A nanobody against a cyanobacterial DUF1818 protein

A lone cysteine sits at the heart of the binding site on this target, a DUF1818 domain-containing protein from Cyanobacteriota. Its strand and a neighbouring helix present a nonpolar patch bordered by glutamates.

Target sequence: MSRILKSGEGWRLGWDATASEFKGLVGGNDWAIELTEEEWNDFRRLSDQLHEALQQIAQELMDEERISCELESDRIWLEAEGFPNAYSLRLIVQSGRRAEGYWENALELRQALNTIEGF

Starting nanobody (VHH): QVQLVESGGALVQPGGSLRLSCAASGFTSSVYIMRWYRQAPGKEREWVAGISHGRGDTSYEDSVEGRFTISRDDARNTVYLQMNSLKPEDTAVYYCTKLDYDFELPSPTTYWGQGTQVTVSS

Predicted structure:
């Protein structure tokens, strides 16, 4: 049994290790993007890096300060914007096909994303 | 090594305008915030405005919002503070700072300029 599906407020995640091309799925209430394994791995890695950056600078931020930061790989572009404890996340797939996703609050999504590979 | 050099401070009349510049040099990370602080005589330093890397999100202290605008020119590696409708209470030394996070380093670093004097009086 390899299919995993998780969801929460405004987000959905799916993983199917048996799929031939698109093992991952990310989405919101009324949209979804299929991801290859390489795109999924990039999404996990970059979302973790962005979260860490936000947490590391959080102690130095003024209460009023919003921050944006972005990272990319050959396959995806990812941007976090907002506050360390409440930020949006924007994903653009750029691996020869283009798709865009947006989550207004990414904290639960990111935590859930880390549980799917945690065998 | 990051260095910050402020300029543009001057004596102006109330209601006047002034633009401060902060020229930055050194390494640029993918995560940083440029800020302006000010310190009036006998008072503690106070945060005035900030602008993030990336989309350039801006933030302002309440007393300057609507009058001051922070902006940046990435080609010149320079941050600006446009100050309009200046009041005597805006009199202070203005400092440029950079809060910088490098993924290769264990913690963020804050860099300070030496300041530029703004005086608002008749």
């Amino acid at each position: 049994m390899s299919r995993i599906l998780k969801s929460g407020e405004g987000w959905r995640l799916g993983w199917d290790a048996t799929a031939s091309e698109f093992k991952g799925l990310v989405g919101g209430n009324d949209w979804a993007i299929e991801l290859t394994e390489e795109e999924w791995n990039d999404f996990r890695r970059l979302s973790d890096q962005l979260h860490e950056a936000l947490q590391q600078i959080a102690q130095e931020l003024m209460d009023e300060e919003r921050i944006s930061c972005e990272l990319e790989s050959d396959r995806i572009w990812l941007e976090a914007e907002g506050f360390p404890n409440a930020y949006s996340l924007r994903l653009i797939v750029q691996s020869g096909r283009r798709a865009e996703g947006y989550w207004e609050n990414a904290l639960e999504l990111r935590q859930a994303l880390n549980t799917i590979e945690g065998f | 090594q990051v260095q910050l050099v402020e300029s543009g401070g001057a004596l102006v009349q109330p209601g006047g305008s002034l633009r401060l510049s902060c020229a930055a040099s050194g390494f640029t990370s993918s995560v940083y915030i440029m800020r302006w602080y000010r310190q009036a005589p006998g008072k503690e330093r106070e945060w005035v405005a900030g602008i993030s890397h990336g989309r350039g999100d801006t933030s302002y202290e309440d007393s300057v919002e609507g009058r001051f605008t922070i902006s940046r020119d990435d080609a010149r590696n320079t941050v600006y503070l446009q100050m309009n409708s200046l009041k005597p209470e805006d009199t202070a030394v203005y400092y440029c700072t950079k809060l910088d996070y490098d993924f290769e380093l264990p913690s963020p670093t804050t860099y300070w300029g030496q300041g530029t004097q703004v005086t608002v009086s008749s």

Every structure here, like every gain, loss or tie, is computed rather than measured. Numbering runs sequentially along each chain, not by an antibody scheme. Edits always refer to the binder, and each variant is made from the running best and compared with it.

Variant 1. With p.Asp57Gln and p.Pro106Gly in place, predicted binding rises. In CDR2, Asp57 holds a negative charge near target Glu81, whereas neutral glutamine hydrogen-bonds to it and still rests against target Arg66. CDR3 position 106 only grazes target Gln56 in either form. Relief of repulsion is a plausible cause, although the edits are not tested separately. Both carry forward.

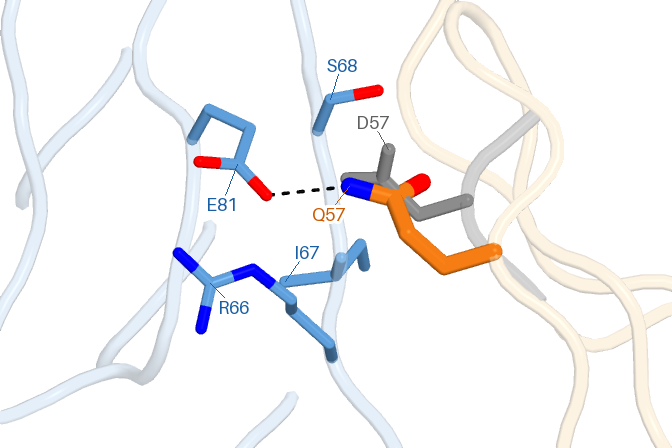
The p.Asp57Gln edit, with the old side chain gray, the new one orange, and target Arg66, Ile67, Ser68 and Glu81 blue. Each close-up shows one of several predicted models, with close polar atoms joined by dashes; a bond that most other predictions lack is treated as absent in the text.

Variant 2. Basically, p.His53Leu and p.Gln57Tyr push predicted binding neither way. Leucine keeps the hydrogen bond from CDR2 position 53 to target Ser68, which uses the binder's backbone. Tyrosine keeps the bond to target Glu81 and also lies against that residue, without evident benefit. The running best stands.

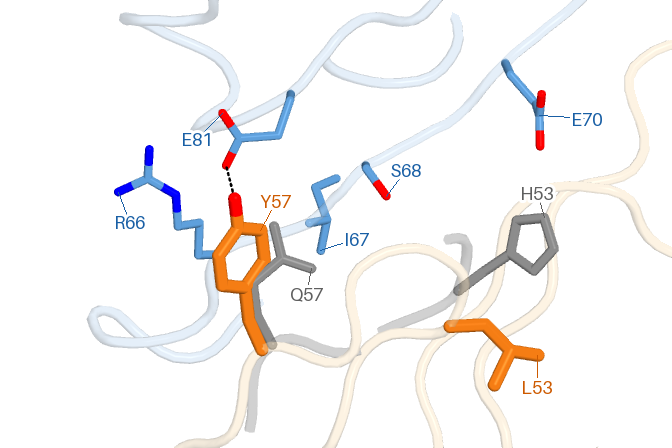
The p.His53Leu and p.Gln57Tyr edits beside target Arg66, Ser68, Glu70 and Glu81.

Variant 3. p.Arg55Lys with p.Leu99Arg: a far worse predicted binder. Arg55 in CDR2 forms salt bridges with target Glu79 and Glu81, while Leu99 in CDR3 leans on target Glu60. The variant cannot be placed reliably on the target, so its contacts are unknown. Lysine may span two carboxylates less well than arginine, or position 99 may not accommodate a long, charged side chain. Neither edit is kept.

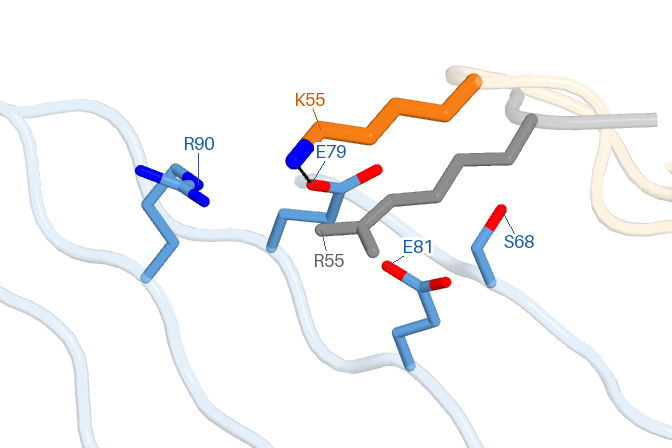
The p.Arg55Lys edit with target Ser68, Glu79, Glu81 and Arg90.

Variant 4. Against the running best, p.Arg35Trp with p.Tyr101Thr likely loses heavily on modelled binding. Arg35 in CDR1 pairs with target Glu65 and bonds to the backbone of target Glu60; Tyr101 in CDR3 covers Ala53, Gln56 and Ile57 on the target helix. No dependable complex emerges after the edits. Losing either the charge or the tyrosine ring could be responsible, and both edits are dropped.

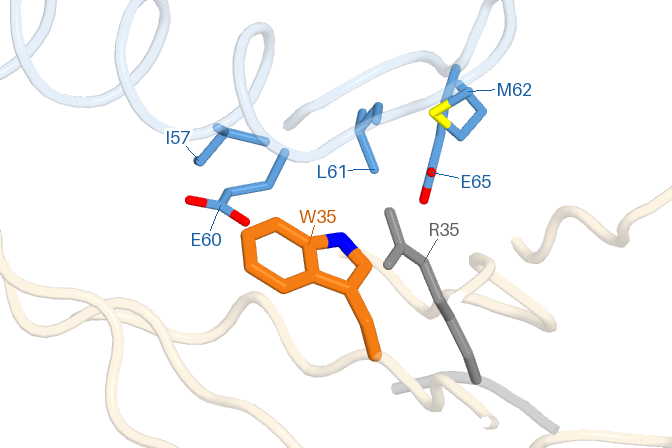
The p.Arg35Trp edit near target Glu60, Met62 and Glu65.

Variant 5. With p.Gly54Arg and p.Leu99Gly in place, predicted binding falls sharply. Gly54 in CDR2 just brushes target Ser68 and may have little room for arginine, while glycine at 99 removes the side chain that meets target Glu60. The modelled arrangement is too uncertain to confirm either explanation. The running best is unchanged.

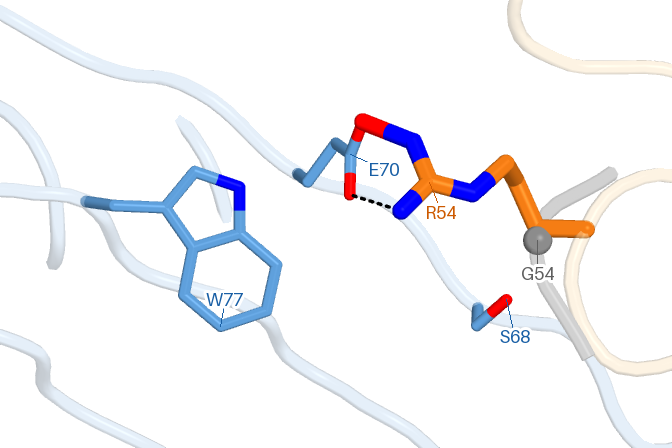
The p.Gly54Arg edit with target Ser68, Glu70 and Trp77.

Variant 6. In essence, p.Gln57Asn and p.Asp100Glu push predicted binding upward. The shorter amide preserves the contacts with target Arg66 and Glu81, and CDR3 position 100 has no lasting partner before or after. Target Ile57 now meets binder Leu99 instead of Tyr101. These contacts do not clearly explain the gain. Both edits carry forward.

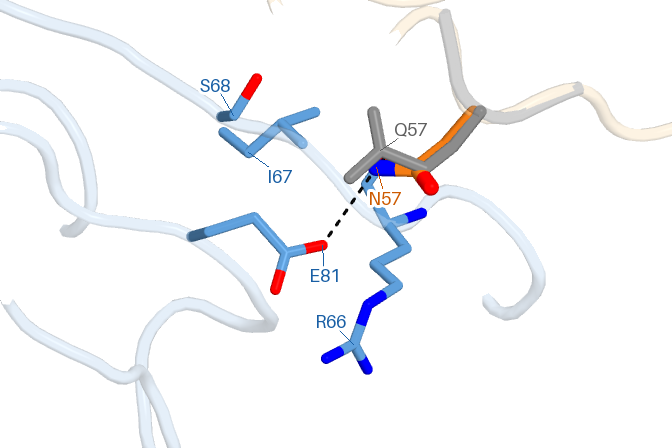
The p.Gln57Asn edit beside target Arg66, Ile67, Ser68 and Glu81.

Variant 7. p.Val31Leu: a far better predicted binder. Valine in CDR1 touches target Ala53 and the central Cys69. Leucine, one carbon longer, keeps both and reaches target Ile57, probably filling the nonpolar space between helix and strand more completely. Binder His53 also gains a hydrogen bond to target Glu70, while binder Phe103 and Pro108 lose contact with target Gln49 and Gln56, respectively. The edit joins the running best.

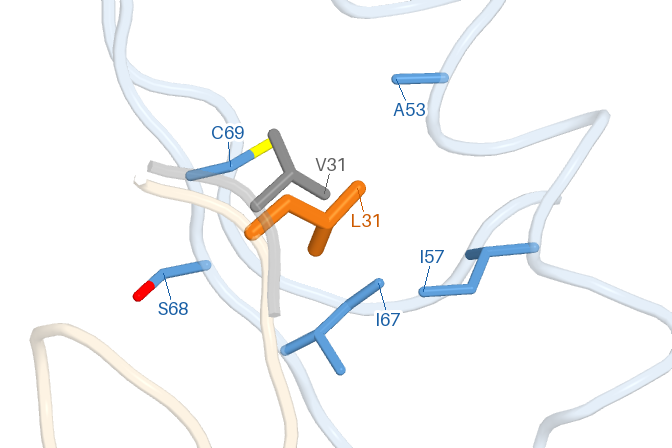
The p.Val31Leu edit among target Ala53, Ile57, Ile67 and Cys69.

Variant 8. Against the running best, p.Gly54Ala with p.Gly106Ala likely loses on computed binding. Ala54 makes a backbone hydrogen bond to target Ser68, but binder His53 gives up its bonds to target Ser68 and Glu70. Position 106 still only skims target Gln56. Even a methyl group at 54 may unsettle CDR2, though the pairing leaves this unproven. Neither edit stays.

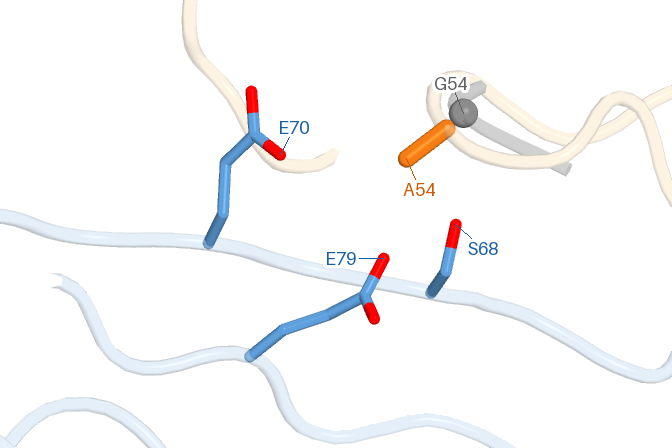
The p.Gly54Ala edit near target Ser68, Glu70 and Glu79.

Variant 9. With p.Ser30Arg and p.Ile33Arg in place, predicted binding falls steeply. In CDR1, Ser30 lies against target Glu70 and bonds to its backbone, whereas arginine makes only glancing contact. Arg33 adds a salt bridge to target Glu65 and bonds to the backbone of target Arg66, but binder Ser52 loses its hold on that backbone and on target Ile67. The new interactions seem to displace established ones, and both edits are discarded.

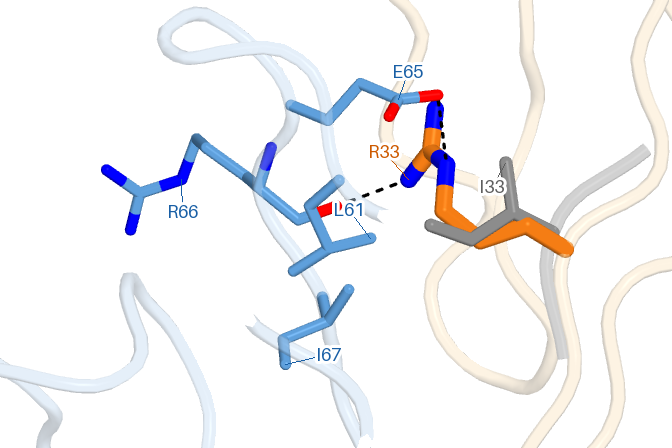
The p.Ile33Arg edit with target Leu61, Glu65, Arg66 and Ile67.

Variant 10. Basically, p.Asn57Ser leaves predicted binding where it is. Serine still rests on target Arg66 but loses the hydrogen bond to target Glu81, against which binder Arg55 also stops packing. That bond therefore appears dispensable, suggesting that avoiding a negative charge matters more here. The running best retains Asn57.

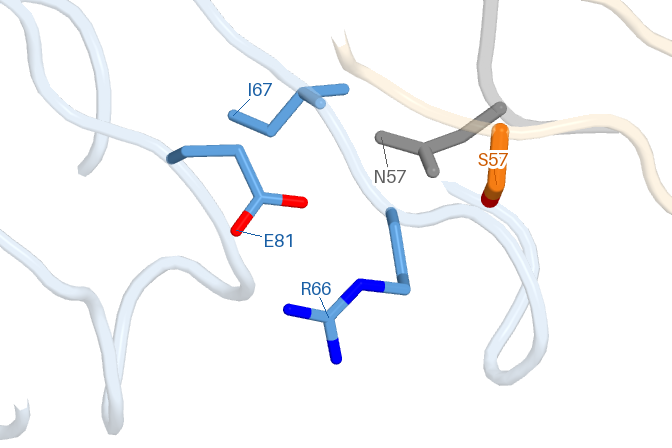
The p.Asn57Ser edit beside target Arg66, Ile67 and Glu81.

Variant 11. p.Ser30Lys with p.Gly106Lys: no appreciable change in predicted binding. Lys30 trades serine's contacts with target Glu70 for a salt bridge to it, and Lys106 lies against target Glu52 and forms another. Such ion pairs may only repay the cost of shedding water and restraining flexible side chains. Neither edit is adopted.

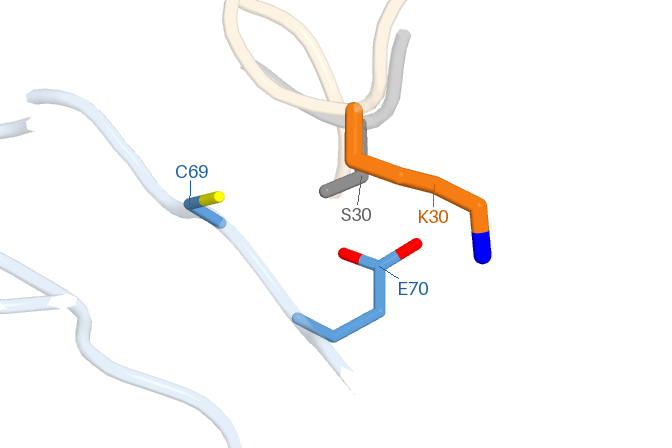
The p.Ser30Lys edit next to target Cys69 and Glu70.

Variant 12. Against the running best, p.Ser52Ile with p.His53Asn likely loses on modelled binding. Isoleucine still touches target Ile67 but lacks a hydroxyl for the backbone of target Arg66. Asn53 loses the bonds to target Ser68 and Glu70, and binder Arg55 loses its backbone bond to that serine too. CDR2 appears to loosen along the strand, and the running best stands.

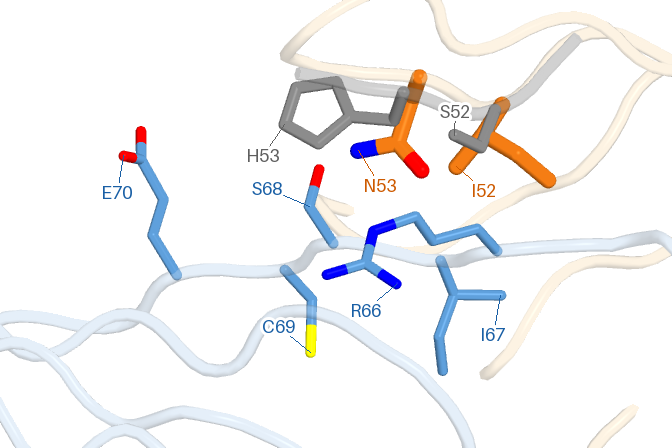
The p.Ser52Ile and p.His53Asn edits along target Arg66 through Glu70.

Variant 13. With p.Tyr101Val in place, predicted binding falls. Tyrosine covers target Ala53 and Gln56, while valine meets target Ala53 and Ile57. New contacts from binder Phe103 to target Leu50 and from binder Pro108 to target Gln56 do not compensate. A broad ring probably suits this helix face better than a small branched group. Tyr101 stays.

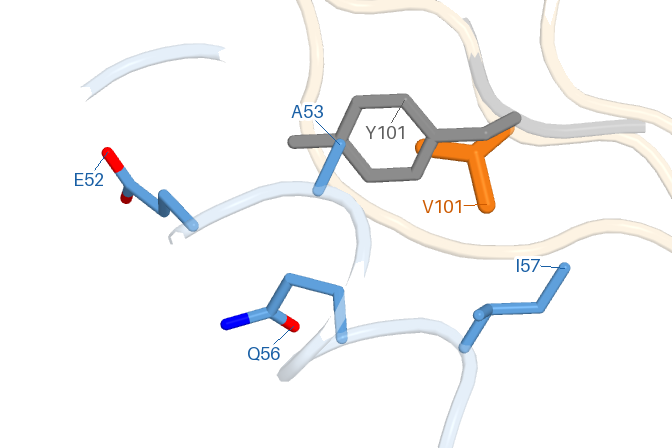
The p.Tyr101Val edit with target Glu52, Ala53, Gln56 and Ile57.

Variant 14. In essence, p.His53Asn and p.Tyr101Asn push predicted binding far downward. Asn53 keeps the backbone bond to target Ser68 but loses target Glu70, and binder Arg55 also sheds contacts. Asn101 replaces the ring's packing with hydrogen bonds to target Gln56 and the backbone of target Ala53. These may be poor substitutes for buried surface, though either edit could contribute. Both are dropped.

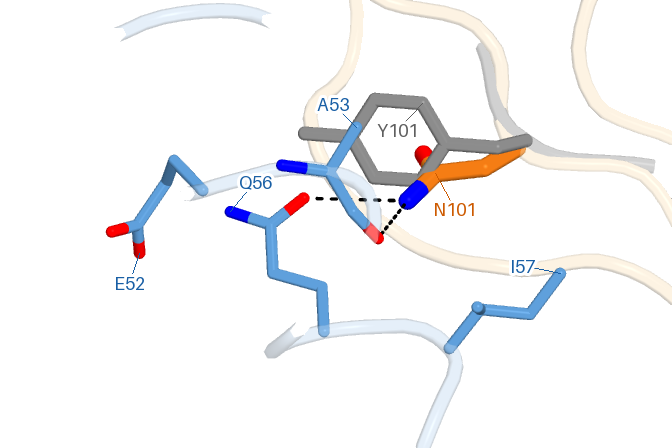
The p.Tyr101Asn edit near target Glu52, Ala53, Gln56 and Ile57.

Variant 15. p.Leu31Val with p.His53Ser: a worse predicted binder. Valine withdraws from target Ala53 and Ile57, touching only target Cys69. Serine bonds to the backbone of target Ser68 but not to target Glu70. The decline fits the earlier advantage of leucine, although serine's share is unknown. Neither edit is kept.

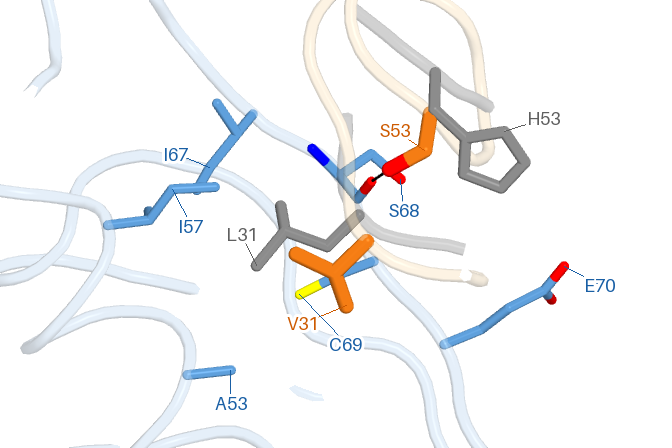
The p.Leu31Val and p.His53Ser edits among target Ala53, Ile57, Ser68, Cys69 and Glu70.

Variant 16. Against the running best, p.Tyr101Arg likely loses by a wide margin on computed binding. Arginine still contacts target Ala53 and Gln56 and even hydrogen-bonds to the latter, while binder Ser30 stops packing against target Glu70. The contacts hardly explain so large a loss; a flexible, charged chain may be costly where an aromatic ring fits. The edit is set aside.

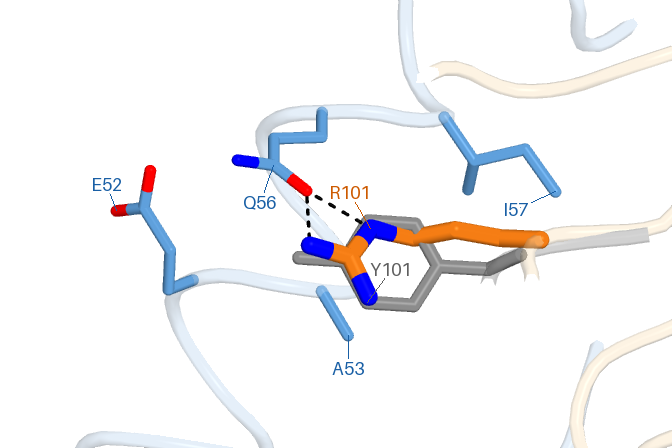
The p.Tyr101Arg edit beside target Glu52, Ala53, Gln56 and Ile57.

Variant 17. With p.Leu31Val and p.Gly54Ser in place, predicted binding falls sharply. Valine again reaches only target Cys69. Ser54 meets target Ser68 and bonds to target Glu79, but binder Ser52 and His53 lose their bonds to target Arg66 and Glu70, respectively. A disturbed CDR2 may compound the poorer packing at 31. The running best holds.

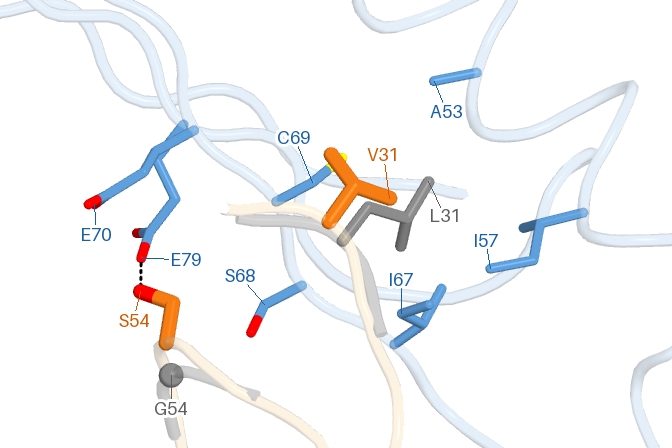
The p.Leu31Val and p.Gly54Ser edits with target Ala53, Ile57, Ser68, Cys69 and Glu79.

Variant 18. Basically, p.Leu31Ile and p.Asn57Asp push predicted binding steeply downward. Isoleucine matches leucine in size but branches nearer the backbone, and it touches only target Cys69. Aspartate replaces the hydrogen bond to target Glu81 with a like charge. Binder Arg55 gains a salt bridge to that glutamate, but binder Ser52 and His53 each lose a hydrogen bond. Shape and repulsion may both contribute, and neither edit stays.

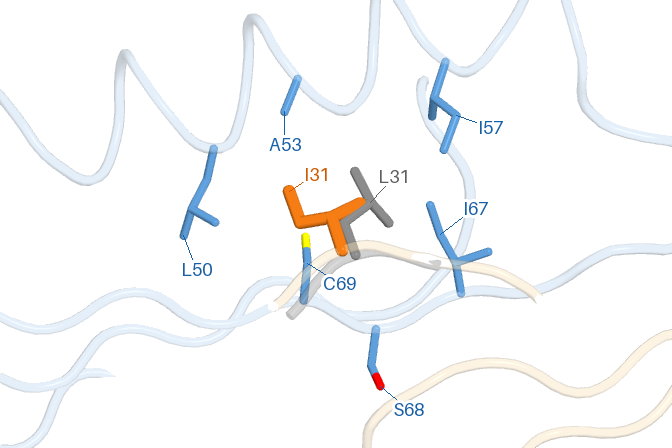
The p.Leu31Ile edit among target Leu50, Ala53, Ile57 and Cys69.

The best design overall is variant 7, which differs from the start by p.Val31Leu, p.Asp57Asn, p.Asp100Glu and p.Pro106Gly. It is predicted to bind far better than the start, and its interface is modelled with confidence.

Final sequence: QVQLVESGGALVQPGGSLRLSCAASGFTSSLYIMRWYRQAPGKEREWVAGISHGRGNTSYEDSVEGRFTISRDDARNTVYLQMNSLKPEDTAVYYCTKLEYDFELGSPTTYWGQGTQVTVSS

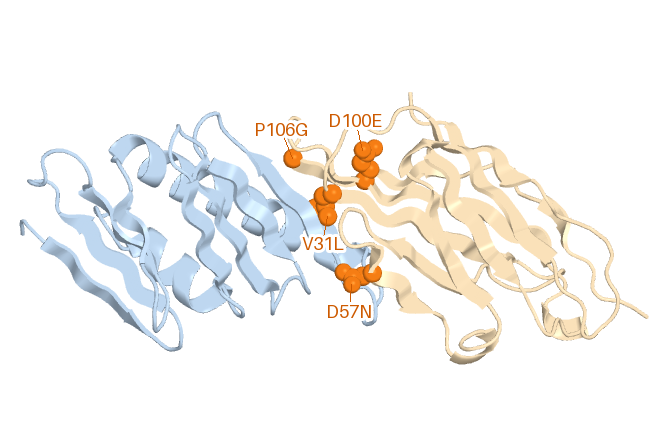
The whole final complex, with the target pale blue, the binder pale orange, and side chains that differ from the start as orange spheres.

The predictions favor a binder that covers the target's nonpolar patch with well-fitted side chains. The clearest preferences are leucine at binder position 31, spanning target Ala53, Ile57 and Cys69, and tyrosine at 101, lying on the helix. Binder Ile33, Trp47, Leu99 and Phe103 extend the packing, though their individual contributions are not isolated.

Around that patch, the favored design keeps binder Ser30, Ser52 and His53 hydrogen-bonded along target Arg66 through Glu70, with glycine at binder position 54. Binder Arg35 and Arg55 pair with target Glu65 and Glu79, and a neutral polar residue at binder position 57 faces target Glu81. These preferences rest mostly on paired edits and are less certain. In the binder, the predictions argue against β-branched residues at 31, loss of the ring at 101, a side chain at 54 and an acid at 57. They also give no reward for the extra positive charges tried, even where these form salt bridges with this acidic surface.